# Substitutions in a minibinder against a Streptomyces CBS domain-containing protein

The target was a CBS domain-containing protein from Streptomyces.

Target sequence: MYPSPASSTSTTSSTPAPYPGRTPTAPRRARHFPMRARDLTWPCIPVRRDTTLREAAELLVRERAPVLVVVSEDGHPLALVPATRVLAAALPDAVRADPLLAAVVGESLDADVRARAASLRLADVLPKRLPAPAVVSPDASPVQMASLMERTGRPVVLVVDYDGDEPHLLGTVDAATLLQHYL

Starting binder sequence: GEEEAAQIAREFFESQGYTDALDFMTDRNLIRTFKTFLRYLLSDEGPSFGVSEEEAELYEELLEEFSEFEDDDEEDDEEFFRDWNNHLNQ

Computed backbone of the complex, before any changes:
């Protein structure tokens, strides 16, 4: 059963009530005009290389974001970092060297994973050369973004509006958002 | 030999309270994983409070004793995970 509709107080409607400074959300009535990347973004989460893994994890969890965007000091996007990479980076090298280790001593390793996440920074754990993000302009169509995801194997694209050489990060579009668009 | 080294590794893990995964490890699994764990305990990645000086000396001695055994037997890992996962799903 539906929740009471705005409680049957039938007033208007579209209750835009809390307006927390979000970027334009994915629209629900896009069928009336062409949808573009700018219309489908989720807010992106820029971080710098000196962000700790714990801070990175908190941001990903709090915002329910699929990725973080690592940026340079000048705001240029350097990489998209998914939650799984943050998680893998918190694992001690010993766990990667011997997969049976977690099976035997997993509980005591959990405390050490937390300690590593609190002290390590993205700069300490990410490869020096990461693939550049898959980037689209704000004018990219859904099929252009889907095509880019398919060609690159990347489930998330970054929407950047360049003013000359200056990047303005509008947000990200993930595969689920594009699938939702096509339903 | 390998059997004696594996028994040392098993007794160490058992003394730490680690249990039924050990039943699915071969002697070579035990030796490799024990050496990996000792290196971890001695490393900067190890427990945040570190290990005692006495523990560190023991672990370094054990690693030297175990140095004659090779670390590179990854074929048994797939069998371990298959058997272990089957056990967990019962």
């Amino acid at each position: 059963m539906y929740p009471s509709p705005a409680s049957s107080t039938s007033t208007t409607s579209s209750t835009p009530a809390p307006y927390p400074g979000r970027t334009p959300t994915a629209p629900r009535r896009a069928r009336h005009f062409p949808m573009r990347a700018r219309d489908l973004t989720w807010p992106c989460i820029p971080v710098r290389r000196d962000t700790t893994l714990r801070e990175a994890a908190e941001l990903l969890v709090r915002e329910r974001a699929p990725v973080l965007v690592v940026v340079s000091e000048d705001g240029h996007p350097l990489a998209l970092v998914p939650a799984t990479r943050v998680l893998a980076a918190a694992l001690p090298d010993a766990v990667r060297a011997d997969p049976l280790l977690a099976a035997v001593v997993g509980e005591s390793l959990d405390a050490d994973v937390r300690a590593r996440a609190a002290s390590l920074r993205l700069a300490d754990v990410l490869p020096k050369r990461l693939p550049a993000p898959a980037v689209v302009s704000p004018d990219a169509s859904p099929v252009q973004m889907a095509s880019l995801m398919e060609r690159t194997g990347r489930p998330v694209v970054l929407v950047v509006d360049y003013d000359g050489d200056e990047p303005h990060l509008l947000g990200t579009v993930d595969a689920a958002t594009l699938l939702q668009h096509y339903l | 030999g390998e059997e004696e080294a594996a028994q040392i590794a098993r007794e160490f893990f058992e003394s730490q309270g680690y249990t039924d995964a050990l039943d699915f490890m071969t002697d070579r699994n035990l030796i490799r994983t024990f050496k990996t764990f000792l290196r971890y305990l001695l490393s900067d990645e190890g427990p945040s409070f570190g290990v005692s000086e006495e523990e560190a000396e023991l672990y370094e001695e054990l690693l030297e004793e175990f140095s004659e055994f090779e670390d590179d037997d990854e074929e048994d890992d797939e069998e371990f995970f298959r058997d272990w996962n089957n056990h967990l799903n019962q």

All structures and binding effects described here were predicted by computation, and none was measured.

## E74→R/W84→Y

E74→R/W84→Y left the modelled interaction essentially unchanged. In the binder's fourth helix, R74 gained a hydrogen bond to the backbone of target A97, and Y84 rested against target A103, which tryptophan had only grazed. These contacts brought no net gain, and the starting design remained the running best.

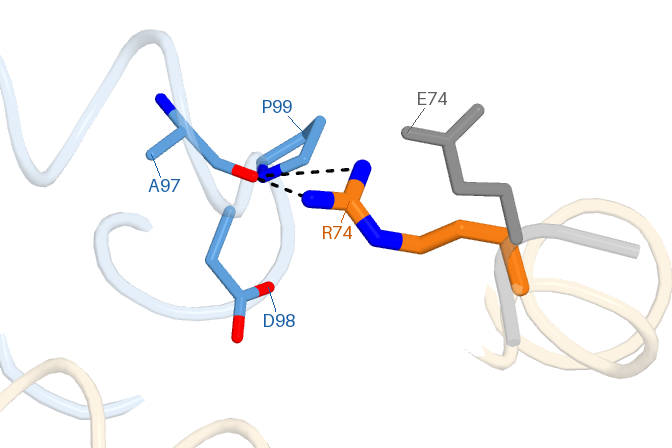
E74→R near target A97, D98 and P99, with the old side chain gray, the new one orange and target residues blue. The close-ups each come from a single predicted structure, whose polar contacts are dashed; only those that persist from model to model count as bonds in the text.

## P47→G/F81→W

P47→G/F81→W was predicted to stabilize the complex greatly. The larger ring at binder position 81 kept target P99 and L100 and also reached A103. Glycine, like proline, hardly met target D112, but neighboring binder S48 gained hydrogen bonds to it, perhaps because the loop was freer. Either substitution could have contributed, and both were carried forward in the new running best.

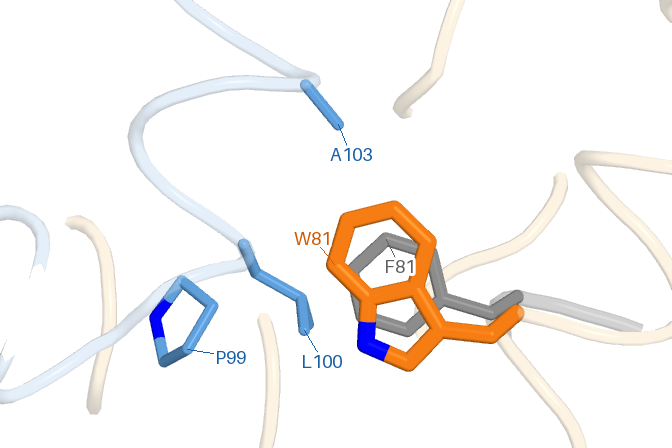
F81→W beside target P99, L100 and A103.

## Y40→M/W81→Y

With Y40→M/W81→Y, the modelled interface deteriorated. Methionine in the binder's second helix retained target A94 and L109 but lost P92 and D112, having no hydroxyl to donate a hydrogen bond. Binder Y81 kept only target L100. Reduced coverage at either site could explain the result, and neither substitution was kept.

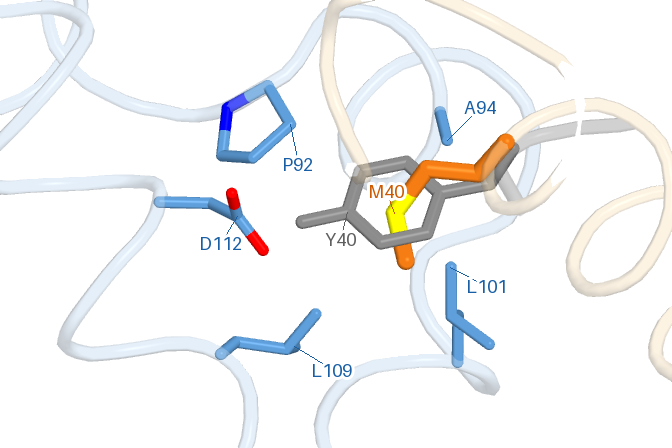
Y40→M among target P92, A94, L101, L109 and D112.

## A21→L/G47→K

The modelled interaction became much weaker with A21→L/G47→K. Binder loop residues 21 and 22 both lost contact with target V104, suggesting that leucine fitted poorly where alanine had sat. Despite its positive charge, binder K47 formed no salt bridge with target D112. The running best was retained.

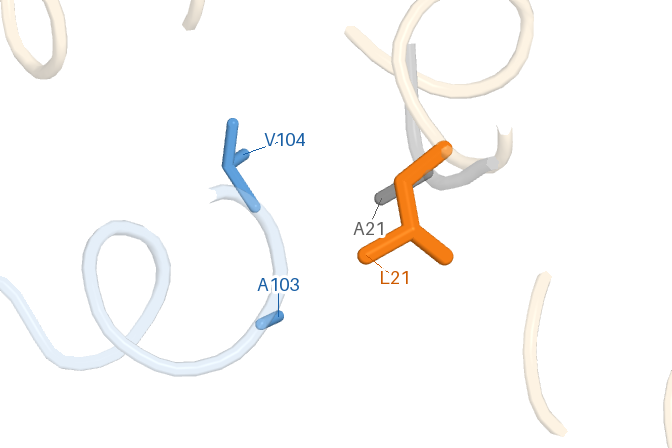
A21→L beside target A103 and V104.

## Y40→K/E45→Y

Y40→K/E45→Y was computed to be highly unfavorable and was discarded. No reliable pose emerged, so new contacts were unknown. The variant removed both the binder ring that had covered target P92, A94 and L109 and the loop carboxylate that had paired with target R116.

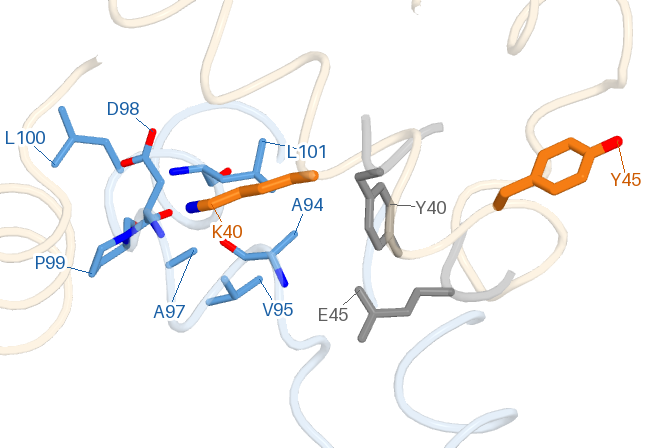
Y40→K/E45→Y laid onto the earlier design's pose, near target A94, V95 and A97 through L101.

## E45→K/F80→G

E45→K/F80→G was predicted to destabilize the complex and was dropped. The pose shifted, and neither new residue held a steady contact. Lysine might have complemented target D93, but would also have faced the like charge of R116. Glycine removed the binder ring that had covered target L100 and A103.

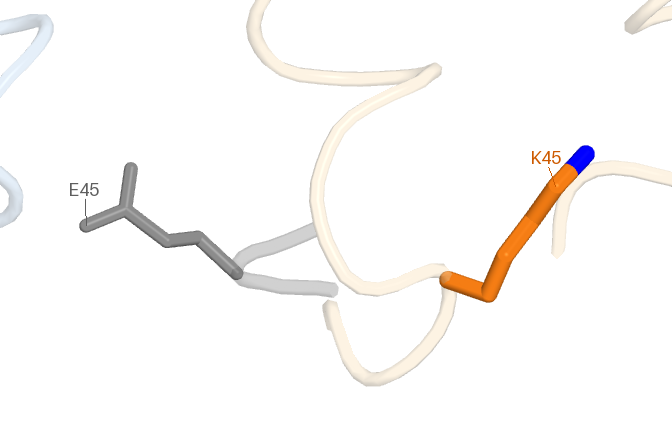
E45→K with the old binder laid onto the new pose, and no target residue close enough to draw.

## M25→Q/F37→Y

The modelled interface deteriorated sharply with M25→Q/F37→Y, and the running best stood. Binder M25 had lain against target L100 and V104, and F37 against L101 and V105. Both substitutions brought polar groups to this hydrophobic surface, a plausible cost, although the pose was too uncertain to confirm it.

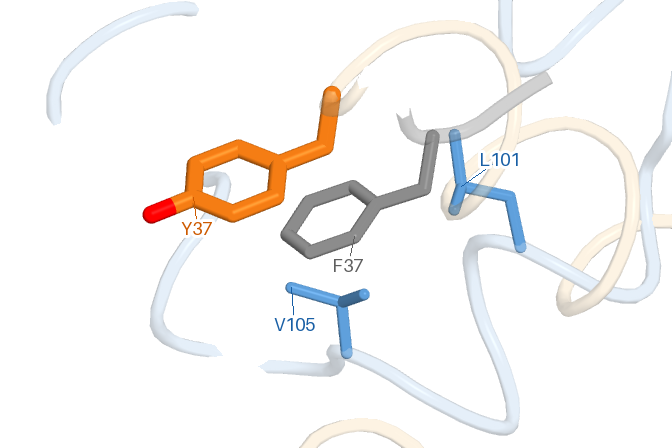
F37→Y near target L101 and V105, with the variant laid onto the earlier design's pose.

## A21→V/F37→L

A21→V/F37→L weakened the modelled interaction and was not adopted. Valine preserved alanine's contacts with target A103 and V104, but leucine reached only L101, losing V105. Binder Y18 also lost its hydrogen bond to target S108, and L22 left V104, suggesting a disturbance of the surrounding loop.

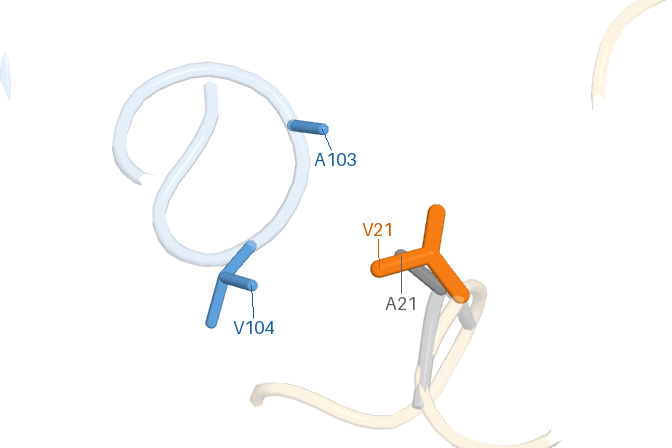
A21→V beside target A103 and V104.

## T33→N/S48→H

For T33→N/S48→H, the computed effect was strongly unfavorable. Binder T33 had hydrogen-bonded to target D98, and S48 to D112. Small hydroxyl side chains suit close approaches to carboxylates, and the larger replacements may not have fitted. No dependable pose was available to test this, and both were set aside.

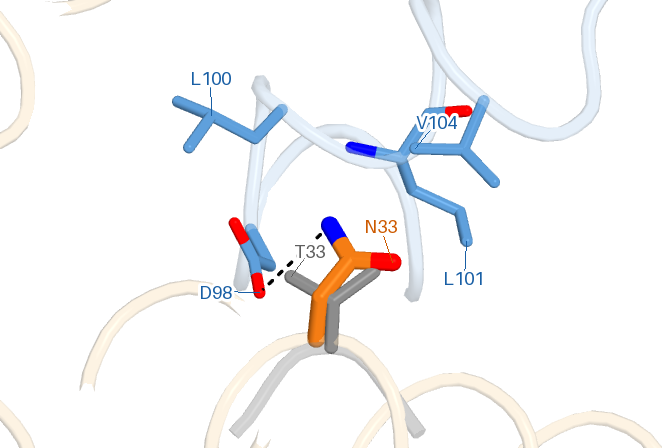
T33→N near target D98, L100, L101 and V104.

## T36→Y/F49→I

A less stable complex was predicted for T36→Y/F49→I. Tyrosine in the binder's second helix added target A97 to threonine's contacts with A94 and D98, whereas isoleucine in the loop lost phenylalanine's contact with target S108. That loss may have outweighed any gain, and the running best was unchanged.

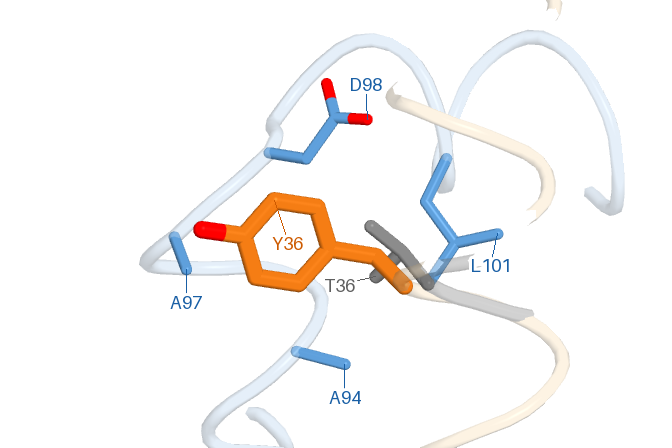
T36→Y beside target A94, A97, D98 and L101.

## E45→I/G46→N

E45→I/G46→N made the modelled interaction far weaker and was rejected. Nonpolar isoleucine gave up glutamate's hydrogen bond to the backbone of target D93 and its salt bridge with R116. Binder N46 bonded to target D112, but S48 lost its backbone hydrogen bond there, so the new bond came as an exchange.

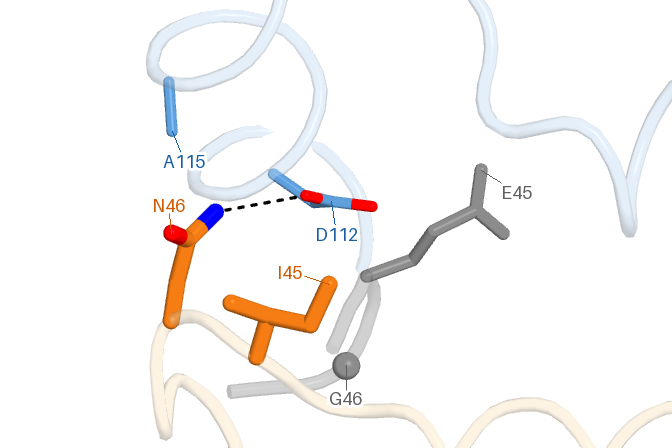
E45→I/G46→N near target D112 and A115, with the old binder laid onto the new pose.

## E45→Q/G46→A

With E45→Q/G46→A, the modelled interface improved. Glutamine kept the hydrogen bond to the backbone of target D93 and added one to its side chain. Removing the like-charge repulsion there may have compensated for losing target R116 and P92. Alanine scarcely contacted target D112, but binder G47 gained a backbone hydrogen bond to it. Their separate contributions were unresolved, and both entered the running best.

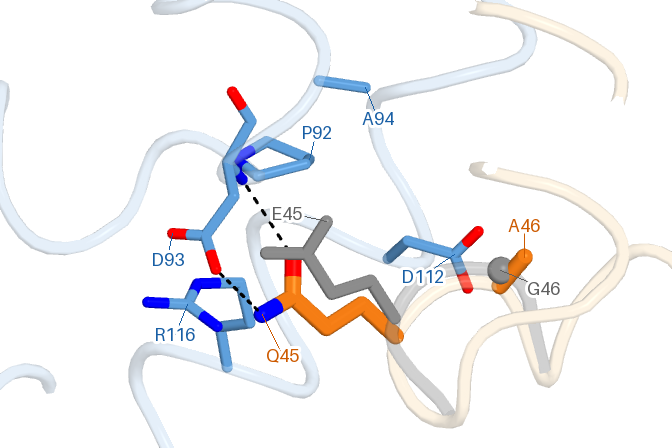
E45→Q/G46→A near target P92, D93, A94, D112 and R116.

## F37→A/F80→Y

F37→A/F80→Y was predicted to destabilize the complex severely. Alanine lost target V105 and only brushed L101, probably leaving a hydrophobic gap. The pose shifted, with binder Y80 lying against target R96 instead of L100 and A103. Neither substitution was carried forward.

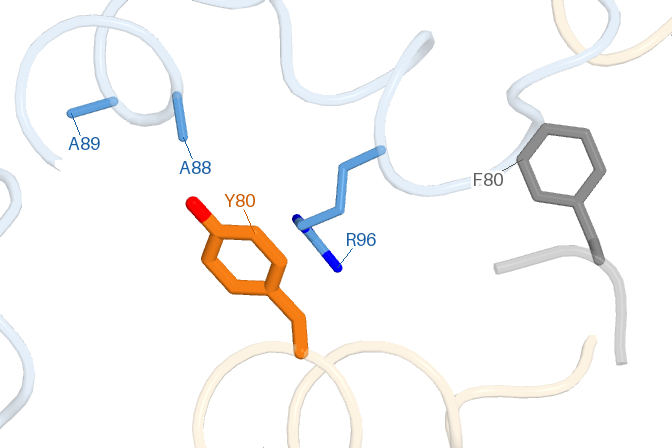
F80→Y near target A88, A89 and R96, with the old binder laid onto the new pose.

## F37→V/A46→I

The computation found F37→V/A46→I very unfavorable, leaving the running best in place. The pose was unreliable, so any explanation was tentative. Valine may have been too short to span target L101 and V105, while branched isoleucine may have strained the binder loop beside target D112.

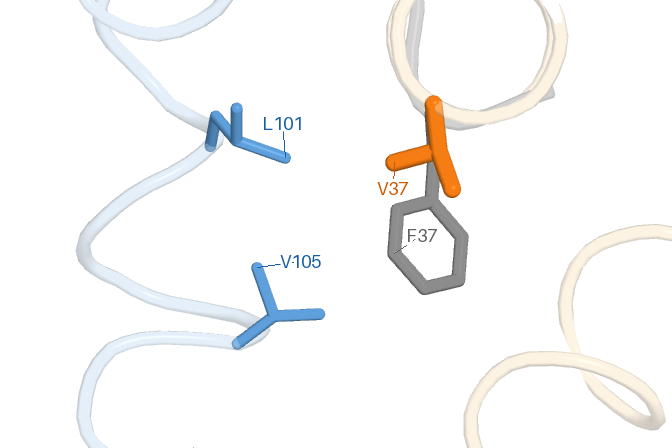
F37→V near target L101 and V105.

## A46→V/F49→I

A46→V/F49→I caused a large deterioration of the modelled interface and was abandoned. Valine, like alanine, made little contact with target D112, and isoleucine again lost target S108. Binder S48 also lost its side-chain hydrogen bond to D112, suggesting that the loop accommodated this pair of β-branched residues poorly.

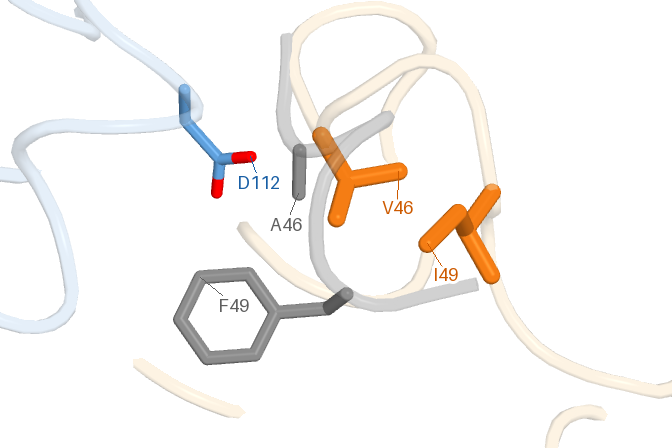
F49→I/A46→V near target D112, with the old binder laid onto the new pose.

## Y18→H/F37→L

The modelled interaction weakened greatly with Y18→H/F37→L, which was not kept. Binder Y18 had covered target V104 and V105 and hydrogen-bonded to S108, but the shorter histidine held no steady contact. Leucine again missed target V105, so both substitutions withdrew contact from the same hydrophobic residue.

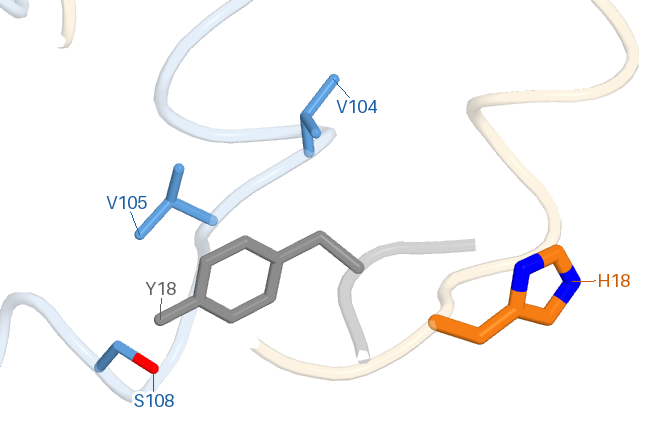
Y18→H near target V104, V105 and S108.

## What the predictions favor

The best design carried E45→Q/G46→A/P47→G/F81→W. Its interface was confidently modelled, and its complex was predicted to be far more stable than the starting one.

Final binder sequence: GEEEAAQIAREFFESQGYTDALDFMTDRNLIRTFKTFLRYLLSDQAGSFGVSEEEAELYEELLEEFSEFEDDDEEDDEEFWRDWNNHLNQ

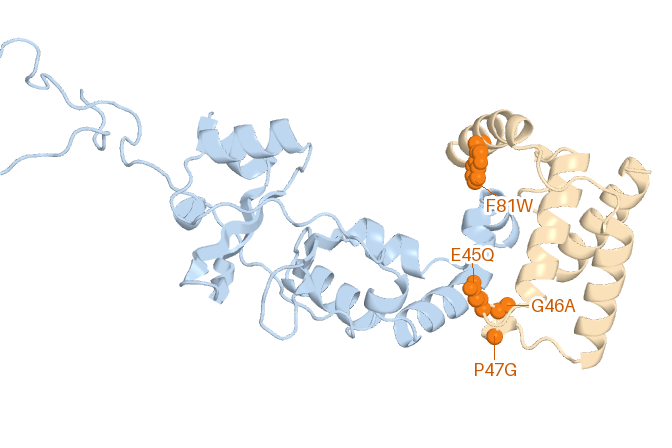
The final complex, with the target pale blue, the binder pale orange and side chains that differ from the start as orange spheres.

Because substitutions came in pairs, preferences at single positions remained inferences. The predictions favored large aromatic side chains over the target's hydrophobic surface: binder Y18 on V104 and V105, F37 on L101 and V105, Y40 on P92, A94 and L109, and F80 and W81 around L100 and A103. Small A21 and nonpolar M25 completed the cover of target V104, and binder F49 lay against target S108.

At the target's aspartates, they favored well-placed hydrogen-bond donors: binder Q45 for D93, R32 and T33 for D98, and Y40, S48 and the G47 backbone for D112, with small residues at binder positions 46 and 47.

The predictions disfavored variants that shrank the binder's aromatic contacts, replaced F37, enlarged A21, added polarity over the hydrophobic patch, or put lysine or bulky side chains at positions 45 to 48.